An antibody Fv against an XRE-family transcriptional regulator

One arginine stands out on this target: it holds a positive charge in a site rich in glutamates. The target is a transcriptional regulator of the XRE family from Euryarchaeota, and the binder is an antibody Fv, made of a heavy-chain and a light-chain variable domain. All structures and binding outcomes here are predicted in silico; none is measured.

Target: MGLKSPCEEVALKVLPMIRGELARELVERGLSKKEVAEILGVTVAAISQYTKGKRGVLKDERIRENIKDLAEEIVSGKIKGDDLSRKICEICGMIRKNAEQS

Starting design: VH: QVQLVQSGAEVKKPGSSVKVSCKASGGEKKPPQSSWVRQAPGQGLEWMGRIEFGGGTANYAQKFQGRVTITADKSTSTAYMELSSLRSEDTAVYYCARDKLSPRSLALYLDYWGQGTLVTVSS VL: DIQMTQSPSSVSASVGDRVTITCRASQGIKDYLAWYQQTPGKAPKLLIYAASTLQSGVPSRFSGSGSGTDFTLTISSLQPEDFATYYCQQQYDGIGTFGPGTKVDIK

Predicted complex (target, then binder):
Amino acid sequence: MGLKSPCEEVALKVLPMIRGELARELVERGLSKKEVAEILGVTVAAISQYTKGKRGVLKDERIRENIKDLAEEIVSGKIKGDDLSRKICEICGMIRKNAEQS
Amino acid sequence: QVQLVQSGAEVKKPGSSVKVSCKASGGEKKPPQSSWVRQAPGQGLEWMGRIEFGGGTANYAQKFQGRVTITADKSTSTAYMELSSLRSEDTAVYYCARDKLSPRSLALYLDYWGQGTLVTVSS
Amino acid sequence: DIQMTQSPSSVSASVGDRVTITCRASQGIKDYLAWYQQTPGKAPKLLIYAASTLQSGVPSRFSGSGSGTDFTLTISSLQPEDFATYYCQQQYDGIGTFGPGTKVDIK
Repeated sequence: MGLKSPCEEVALKVLPMIRGELARELVERGLSKKEVAEILGVTVAAISQYTKGKRGVLKDERIRENIKDLAEEIVSGKIKGDDLSRKICEICGMIRKNAEQS
Repeated sequence: QVQLVQSGAEVKKPGSSVKVSCKASGGEKKPPQSSWVRQAPGQGLEWMGRIEFGGGTANYAQKFQGRVTITADKSTSTAYMELSSLRSEDTAVYYCARDKLSPRSLALYLDYWGQGTLVTVSS
Repeated sequence: DIQMTQSPSSVSASVGDRVTITCRASQGIKDYLAWYQQTPGKAPKLLIYAASTLQSGVPSRFSGSGSGTDFTLTISSLQPEDFATYYCQQQYDGIGTFGPGTKVDIK
């Protein structure tokens, strides 16, 4: 594909799943849907859909545990705001690697 | 309005333990993500630790590691700080404070404070 | 661990004076700094977070500046209710270290 790299295509397919799982974890940890929407760069309506299980469902337990760990680091102040995208990209990489093995 | 209400003053003997409670009320139903901060008479503020509400994970200042335990009870919206092996130097006012996350920077800061609980350690 | 220092330890000032308090971190903490005010016998009160952002309800005579290691709290025209002790705090490393405090007394 001349206009899209493999990284862009994985992000388009996978990013909603990561955002959905992370949104559920952050809301469970006491953040408001408005706060979570601001952190993740999405709408409050999207957060509502994620928390109802309509969008962004991940099946891989190891990936879900990594996202749970990321949510804990965010609320504990261990993640800087400019590092969040990098952390999400790392999880995207794990998902791509798992898909290559299937 | 969010309010953090702490348990009352306590007098303890050296070697004993104290457990201070902090209940969130006034429109918030979950216990806050909270820090515990103490202040000895005439002294500055000293951060002791924090509990993350959803996962129950606590972080402690190195000075208190091994003597402090911070917990939370979701059903009552209450956080607890327990300090063991008390010494006279532990005489202080103990505050709970709500950690608020800034969504843009992901920085934490203490936006609401409890009224403080005086703990006196004497023979 | 990140160490926090404040200067001066105390200052005597009159109503209407400009007061400047500094805070220094032992390593870079970006803008992960908060300022608190404590009047005697009361719990601390948040004034400024993210180094320069004023908390809701705090008078505009308070301002904060700085990033990295050096930070300043300024009170542009001191009022009677501003005689208190001021603390900076960092939470950059997930540990909420306070500075030692700066007492602002009436001259």

Numbering runs sequentially along each chain. The arginine is target Arg29, and in the starting model heavy-chain Glu52 forms a salt bridge with it, although the same glutamate also lies close to target Glu72, a like charge. Heavy-chain Leu106 is the greasy center of the interface, packing on target Ile39, Ile74, Ile79, Gly81 and Leu84. Around it, heavy-chain Lys100 pairs with target Glu35, and light-chain Lys30 pairs with target Asp82. Each trial below changes the best design so far, called the incumbent.

Trial 1. Looked at heavy-chain Leu108 to Phe with light-chain Gln91 to Glu today. Predicted call: strongly reduces binding. In the incumbent, Leu108 packs on target Ser76 and Gly77, while Gln91 only grazes Gly77. With both mutations, the model no longer places the binder reliably. Phe may be too bulky for this small-residue surface, but the pair is not separated. The incumbent stays.

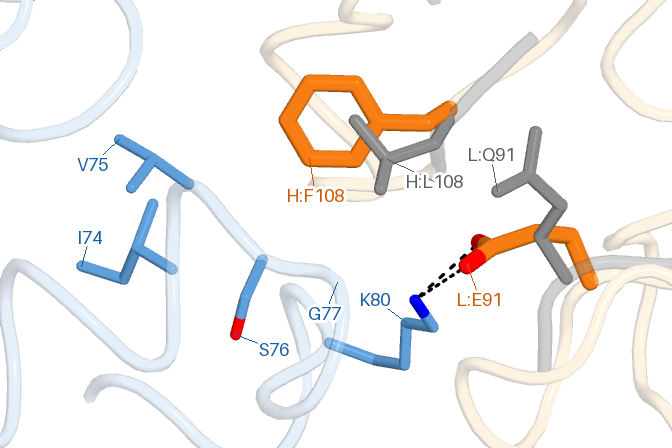
Heavy-chain Leu108 to Phe and light-chain Gln91 to Glu near target Ser76, Gly77 and Lys80, with old side chains gray, new ones orange and target residues blue. Throughout, dashed lines are the polar contacts of just the one model drawn; some don't hold up in repeat predictions, and the text doesn't count them.

Trial 2. Our calculations indicate that heavy-chain Lys100 to Tyr plus heavy-chain Leu108 to Asn strongly disfavors complex formation with the target. Lys100 holds a salt bridge with target Glu35, and Leu108 packs on Ser76 and Gly77. The variant has no dependable docked arrangement, so its new contacts cannot be read. A likely factor is charge, since Tyr cannot replace the positive partner of Glu35. The incumbent is unchanged.

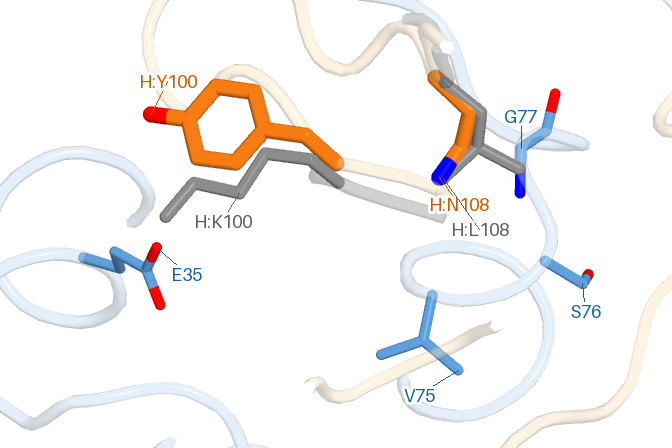
Heavy-chain Lys100 to Tyr and Leu108 to Asn, shown with target Glu35, Val75, Ser76 and Gly77.

Trial 3. Heavy-chain Phe53 to Pro, Leu101 to Ala and Ser105 to Ala together are predicted to render the binder much less potent at binding the target. Phe53 has no lasting target contact beforehand. Leu101 packs on target Leu31, and the backbone of Ser105 hydrogen-bonds to the backbone of Gly81. Afterward the predicted placement is unreliable. Ala at 101 offers less greasy surface to Leu31, which may contribute; the trial cannot say how much. None of the three is kept.

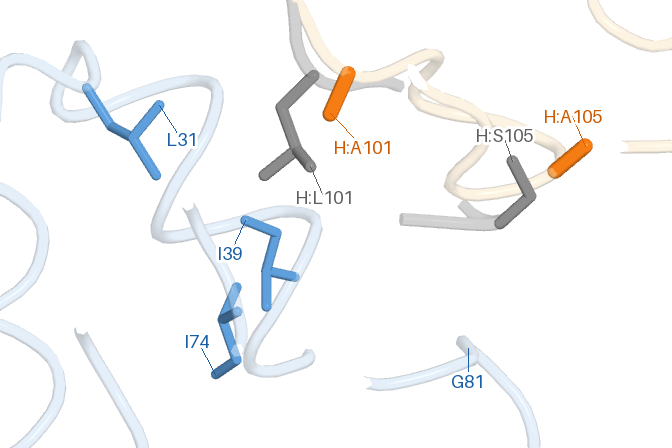
Heavy-chain Leu101 to Ala and Ser105 to Ala, laid onto the earlier design's pose, beside target Leu31, Ile39, Ile74 and Gly81.

Trial 4. Looked at heavy-chain Gln33 to Leu, heavy-chain Pro103 to Ile and light-chain Asp31 to Asn today. Predicted call: strongly reduces binding. The Gln33 side chain hydrogen-bonds to the backbone of target Val75, Pro103 packs on target Glu35 and Glu38, and Asp31 makes no lasting contact. The variant's pose cannot be trusted. Leu cannot make the hydrogen bond that Gln33 supplies, which plausibly hurts. The incumbent remains.

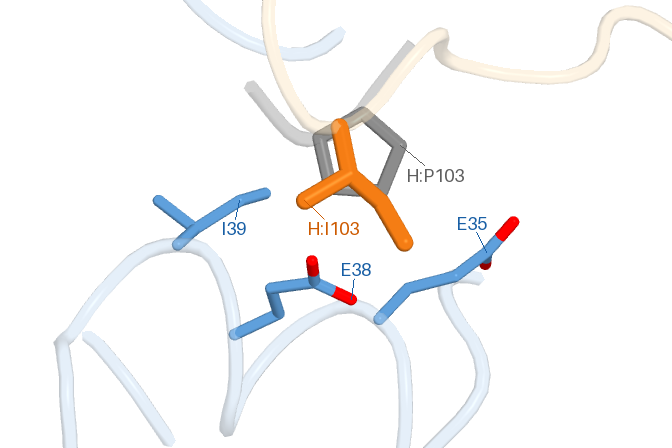
Heavy-chain Pro103 to Ile against target Glu35, Glu38 and Ile39.

Trial 5. Our calculations indicate that heavy-chain Gly55 to Val with heavy-chain Leu108 to Phe strongly disfavors complex formation with the target. Gly55 only brushes target Arg29, whereas Leu108 packs on Ser76 and Gly77. Once more the binder has no trustworthy placement. Both mutations add bulk, so crowding is a reasonable suspicion, though which one matters more is open. Neither goes forward.

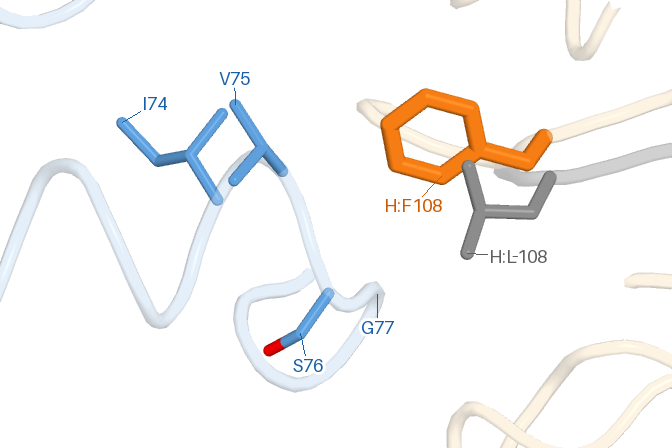
Heavy-chain Leu108 to Phe near target Ile74, Val75, Ser76 and Gly77.

Trial 6. Heavy-chain Gln33 to Asp, light-chain Lys30 to Glu and light-chain Tyr32 to Asp together are predicted to render the binder much less potent at binding the target. Beforehand, Gln33 hydrogen-bonds to the Val75 backbone, and Lys30 forms a salt bridge with target Asp82. Tyr32 packs on target Lys80 and hydrogen-bonds to the Gly81 backbone. The variant yields no convincing complex. Glu at light-chain 30 would set a negative charge against Asp82, a probable penalty. The incumbent holds.

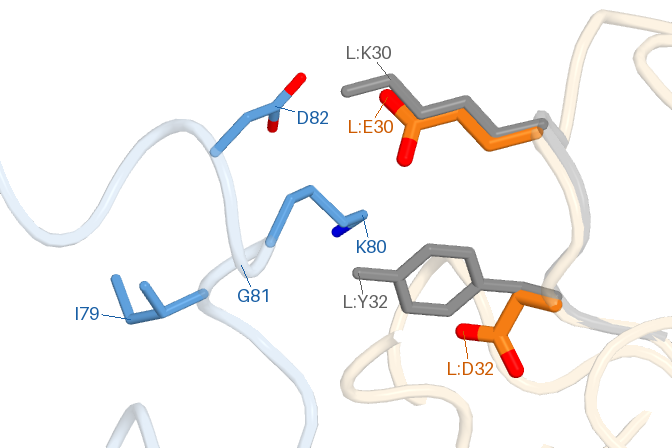
Light-chain Lys30 to Glu and Tyr32 to Asp, laid onto the earlier design's pose, by target Ile79, Lys80, Gly81 and Asp82.

Trial 7. Looked at heavy-chain Glu52 to Lys with heavy-chain Gly54 to Tyr today. Predicted call: enhances binding. Glu52 gives up its salt bridge with target Arg29 and its uneasy position near Glu72; Lys52 instead pairs with Glu72 and hydrogen-bonds to Ser76. Gly54, which barely met target Glu28 and Arg29, becomes a Tyr that packs on both. The gain comes despite lost contacts from heavy-chain Arg50 to the Ser76 backbone and from heavy-chain Thr57 to Glu72. Swapping a like charge for an opposite one beside Glu72 probably helps, but Tyr54 may share the credit. Both mutations carry forward.

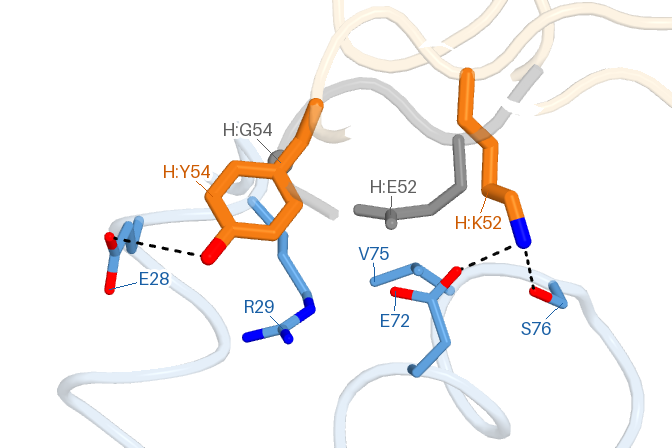
Heavy-chain Glu52 to Lys and Gly54 to Tyr around target Glu28, Arg29, Glu72 and Ser76.

Trial 8. Our calculations indicate that heavy-chain Lys52 to Leu, Gly55 to Ser and Ser105 to Asn together favor complex formation with the target. Leu52 loses the salt bridge with target Glu72 and the hydrogen bond to Ser76, yet still packs on both residues. Ser55 adds a hydrogen bond to Glu72, and Asn105 keeps the backbone-to-backbone bond with Gly81. Perhaps the polar Ser55 partly makes up for the lost charge pair; the trial does not isolate it. All three mutations join Tyr54 in the new incumbent.

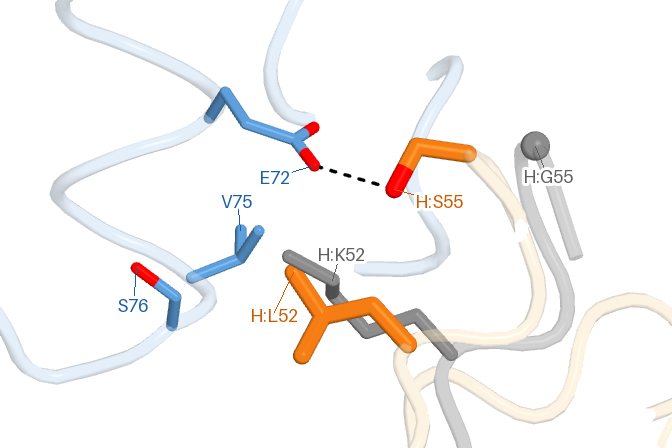
Heavy-chain Lys52 to Leu and Gly55 to Ser with target Glu72, Val75 and Ser76.

Trial 9. Heavy-chain Lys30 to Asn, heavy-chain Arg104 to Asn and light-chain Tyr32 to Asp together are predicted to render the binder less potent at binding the target. The two heavy-chain residues touch the target only lightly before and hardly at all after. Light-chain Asp32 gains a salt bridge with target Lys80 but loses the Tyr's packing there and its bond to the Gly81 backbone. Heavy-chain Asn105 also loses its backbone bond to Gly81, and Leu106 its packing on Ile74. The new charge pair apparently does not repay these losses. The incumbent stays.

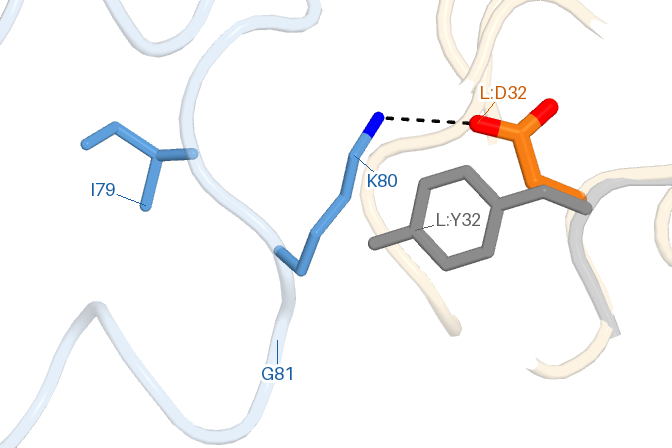
Light-chain Tyr32 to Asp beside target Ile79, Lys80 and Gly81.

Trial 10. Looked at heavy-chain Leu108 to His with light-chain Lys30 to Asp today. Predicted call: reduces binding. His108 trades packing on target Ser76 and Gly77 for hydrogen bonds to the backbones of Val75 and Gly77. Light-chain Asp30 has no lasting contact, so the salt bridge with target Asp82 is gone. Losing that opposite-charge pair is a likely cost, though His108 may add to it. Neither mutation is kept.

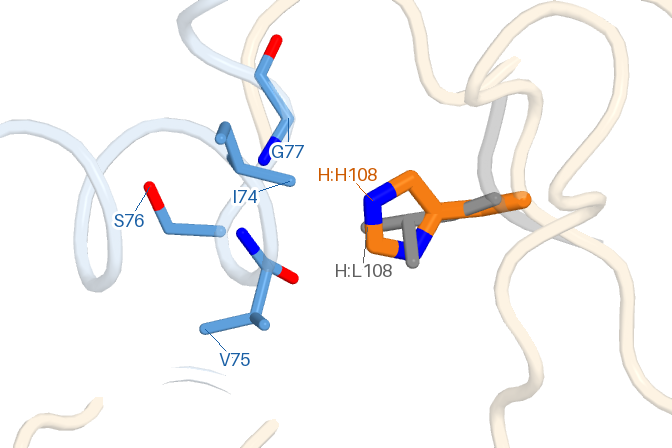
Heavy-chain Leu108 to His near target Ile74, Val75, Ser76 and Gly77.

Trial 11. Our calculations indicate that heavy-chain Leu52 to Asp, Ser55 to Gly and Leu108 to Met together strongly disfavor complex formation with the target. Asp52 replaces packing on target Glu72 and Ser76 with a hydrogen bond to Ser76, Gly55 loses its bond to Glu72, and Met108 keeps only Gly77. Leu106 gains packing on Lys80, evidently not enough. Asp brings a negative charge toward acidic Glu72, a plausible problem. The incumbent stands.

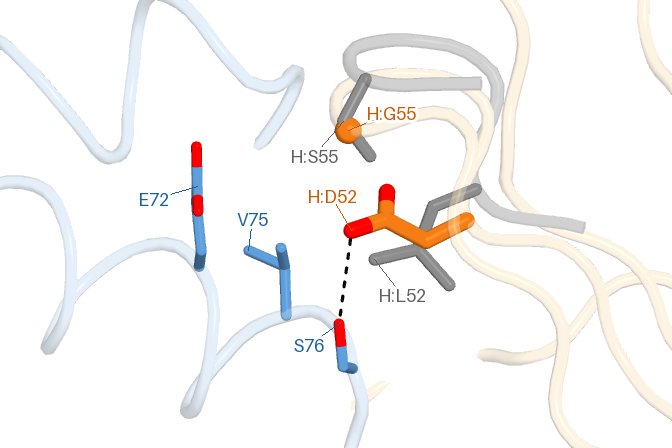
Heavy-chain Leu52 to Asp and Ser55 to Gly facing target Glu72, Val75 and Ser76.

Trial 12. Heavy-chain Ser102 to Asn with light-chain Ile95 to Pro is predicted to render the binder neither more nor less potent at binding the target. Neither position has a lasting target contact before or after, which probably explains the flat result. The incumbent is retained.

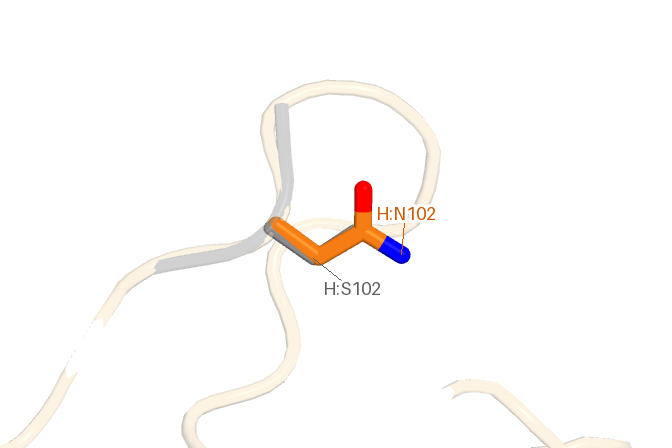
Heavy-chain Ser102 to Asn, with no target residue close enough to be drawn.

Trial 13. Looked at heavy-chain Ser55 to Gly with heavy-chain Lys100 to Arg today. Predicted call: reduces binding. Arg100 keeps the salt bridge with target Glu35, and heavy-chain Lys30 gains a hydrogen bond to the Val27 backbone. Gly55, however, has no side chain to bond with target Glu72. That loss is the visible candidate, although Arg100 could also contribute. The incumbent keeps Ser55 and Lys100.

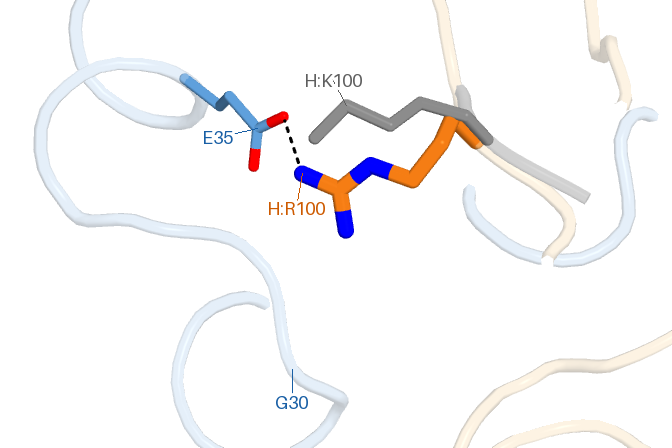
Heavy-chain Lys100 to Arg near target Gly30 and Glu35.

Trial 14. Our calculations indicate that heavy-chain Leu52 to Phe, Tyr54 to Val and Asn105 to Asp together strongly disfavor complex formation with the target. Phe52 still packs on target Ser76 but not Glu72; Val54 keeps Arg29 but not Glu28. Asp105 merely brushes Gly81, without the backbone bond, and Leu106 drops Ile74. The smaller, non-aromatic Val probably covers less of the target than Tyr, one loss among several. No mutation is adopted.

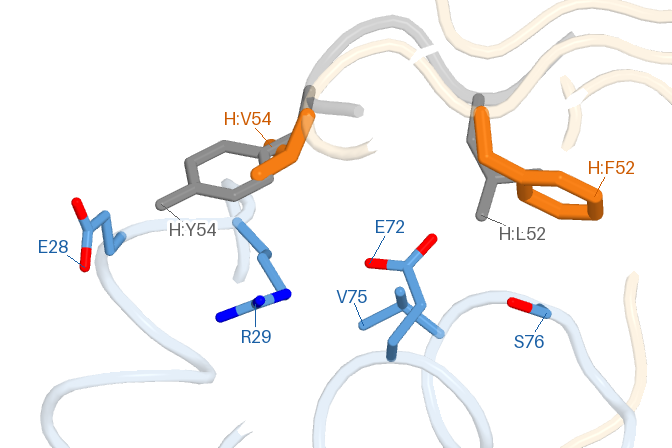
Heavy-chain Leu52 to Phe and Tyr54 to Val against target Glu28, Arg29, Glu72 and Ser76.

Trial 15. Heavy-chain Pro32 to Leu, Leu106 to Ile and Leu108 to Phe together are predicted to render the binder much less potent at binding the target. Leu32 gains packing on target Gly30 and Leu31, and Phe108 packs on Val75 and Gly77 rather than Ser76 and Gly77. Ile106 loses Ile74 and Ile79, and Lys100 loses its salt bridge with Glu35. Ile has a different shape from Leu and may fill the greasy center less well. The incumbent remains.

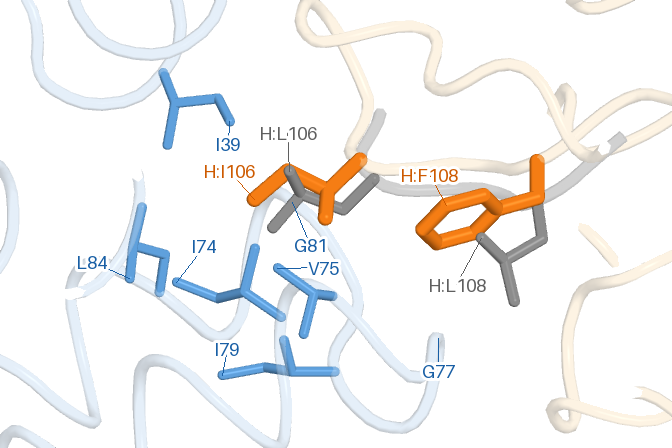
Heavy-chain Leu106 to Ile and Leu108 to Phe among target Ile39, Ile74, Gly77, Ile79 and Leu84.

Trial 16. Looked at heavy-chain Leu101 to Tyr, heavy-chain Asn105 to Thr and light-chain Lys30 to Tyr today. Predicted call: strongly reduces binding. In the incumbent, Leu101 packs on target Leu31 and Ile74, Asn105 bonds backbone to backbone with Gly81, and light-chain Lys30 pairs with Asp82. The variant gives no pose worth interpreting. Tyr at light-chain 30 lacks the charge to pair with Asp82, a probable part of the loss. The incumbent is kept.

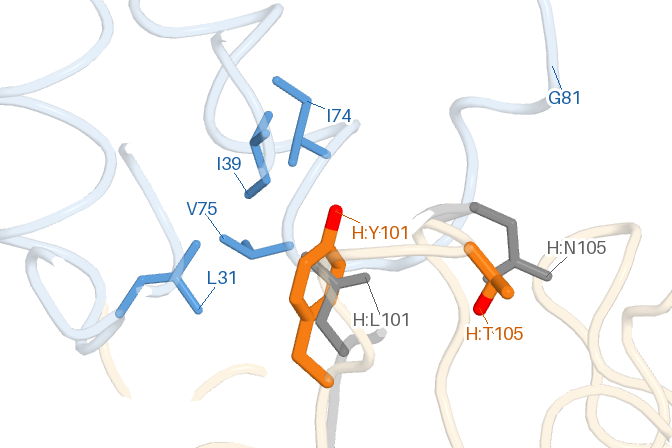
Heavy-chain Leu101 to Tyr and Asn105 to Thr near target Leu31, Ile39, Ile74 and Gly81.

The best design is therefore the one from Trial 8. It differs from the start by heavy-chain Glu52 to Leu, Gly54 to Tyr, Gly55 to Ser and Ser105 to Asn, and it is predicted to bind far better than the start.

Final design: VH: QVQLVQSGAEVKKPGSSVKVSCKASGGEKKPPQSSWVRQAPGQGLEWMGRILFYSGTANYAQKFQGRVTITADKSTSTAYMELSSLRSEDTAVYYCARDKLSPRNLALYLDYWGQGTLVTVSS VL: DIQMTQSPSSVSASVGDRVTITCRASQGIKDYLAWYQQTPGKAPKLLIYAASTLQSGVPSRFSGSGSGTDFTLTISSLQPEDFATYYCQQQYDGIGTFGPGTKVDIK

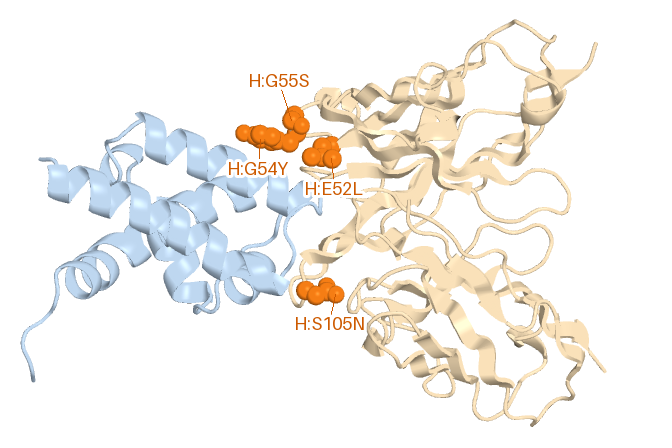
The whole final complex, with the target pale blue, the binder pale orange and the side chains that differ from the start as orange spheres.

What does this target want from a binder? The predictions favor a greasy heavy-chain core: Leu106 in the pocket of target isoleucines and Leu84, flanked by Leu101 and Leu108. Every replacement tried at these three positions accompanies a loss, including Phe, Asn, His and Met at 108, but always alongside other mutations, so the blame is shared.

Around that core, charge should complement the target. Lysines at heavy-chain 100 and light-chain 30 face Glu35 and Asp82, and acidic or uncharged replacements there come with losses. Near Glu72, the predictions favor Leu52 with Ser55 over an acidic residue at 52. Heavy-chain Tyr54 suits Glu28 and Arg29, and light-chain Tyr32 suits Lys80 and the Gly81 backbone. Heavy-chain Gln33 is worth keeping for its bond to the Val75 backbone, as is the backbone bond from position 105 to Gly81.

What to avoid, then, is acid facing acid, extra bulk at heavy-chain 108, and giving up packing for a single new polar contact. These remain computed preferences, and most rest on mutations tested together.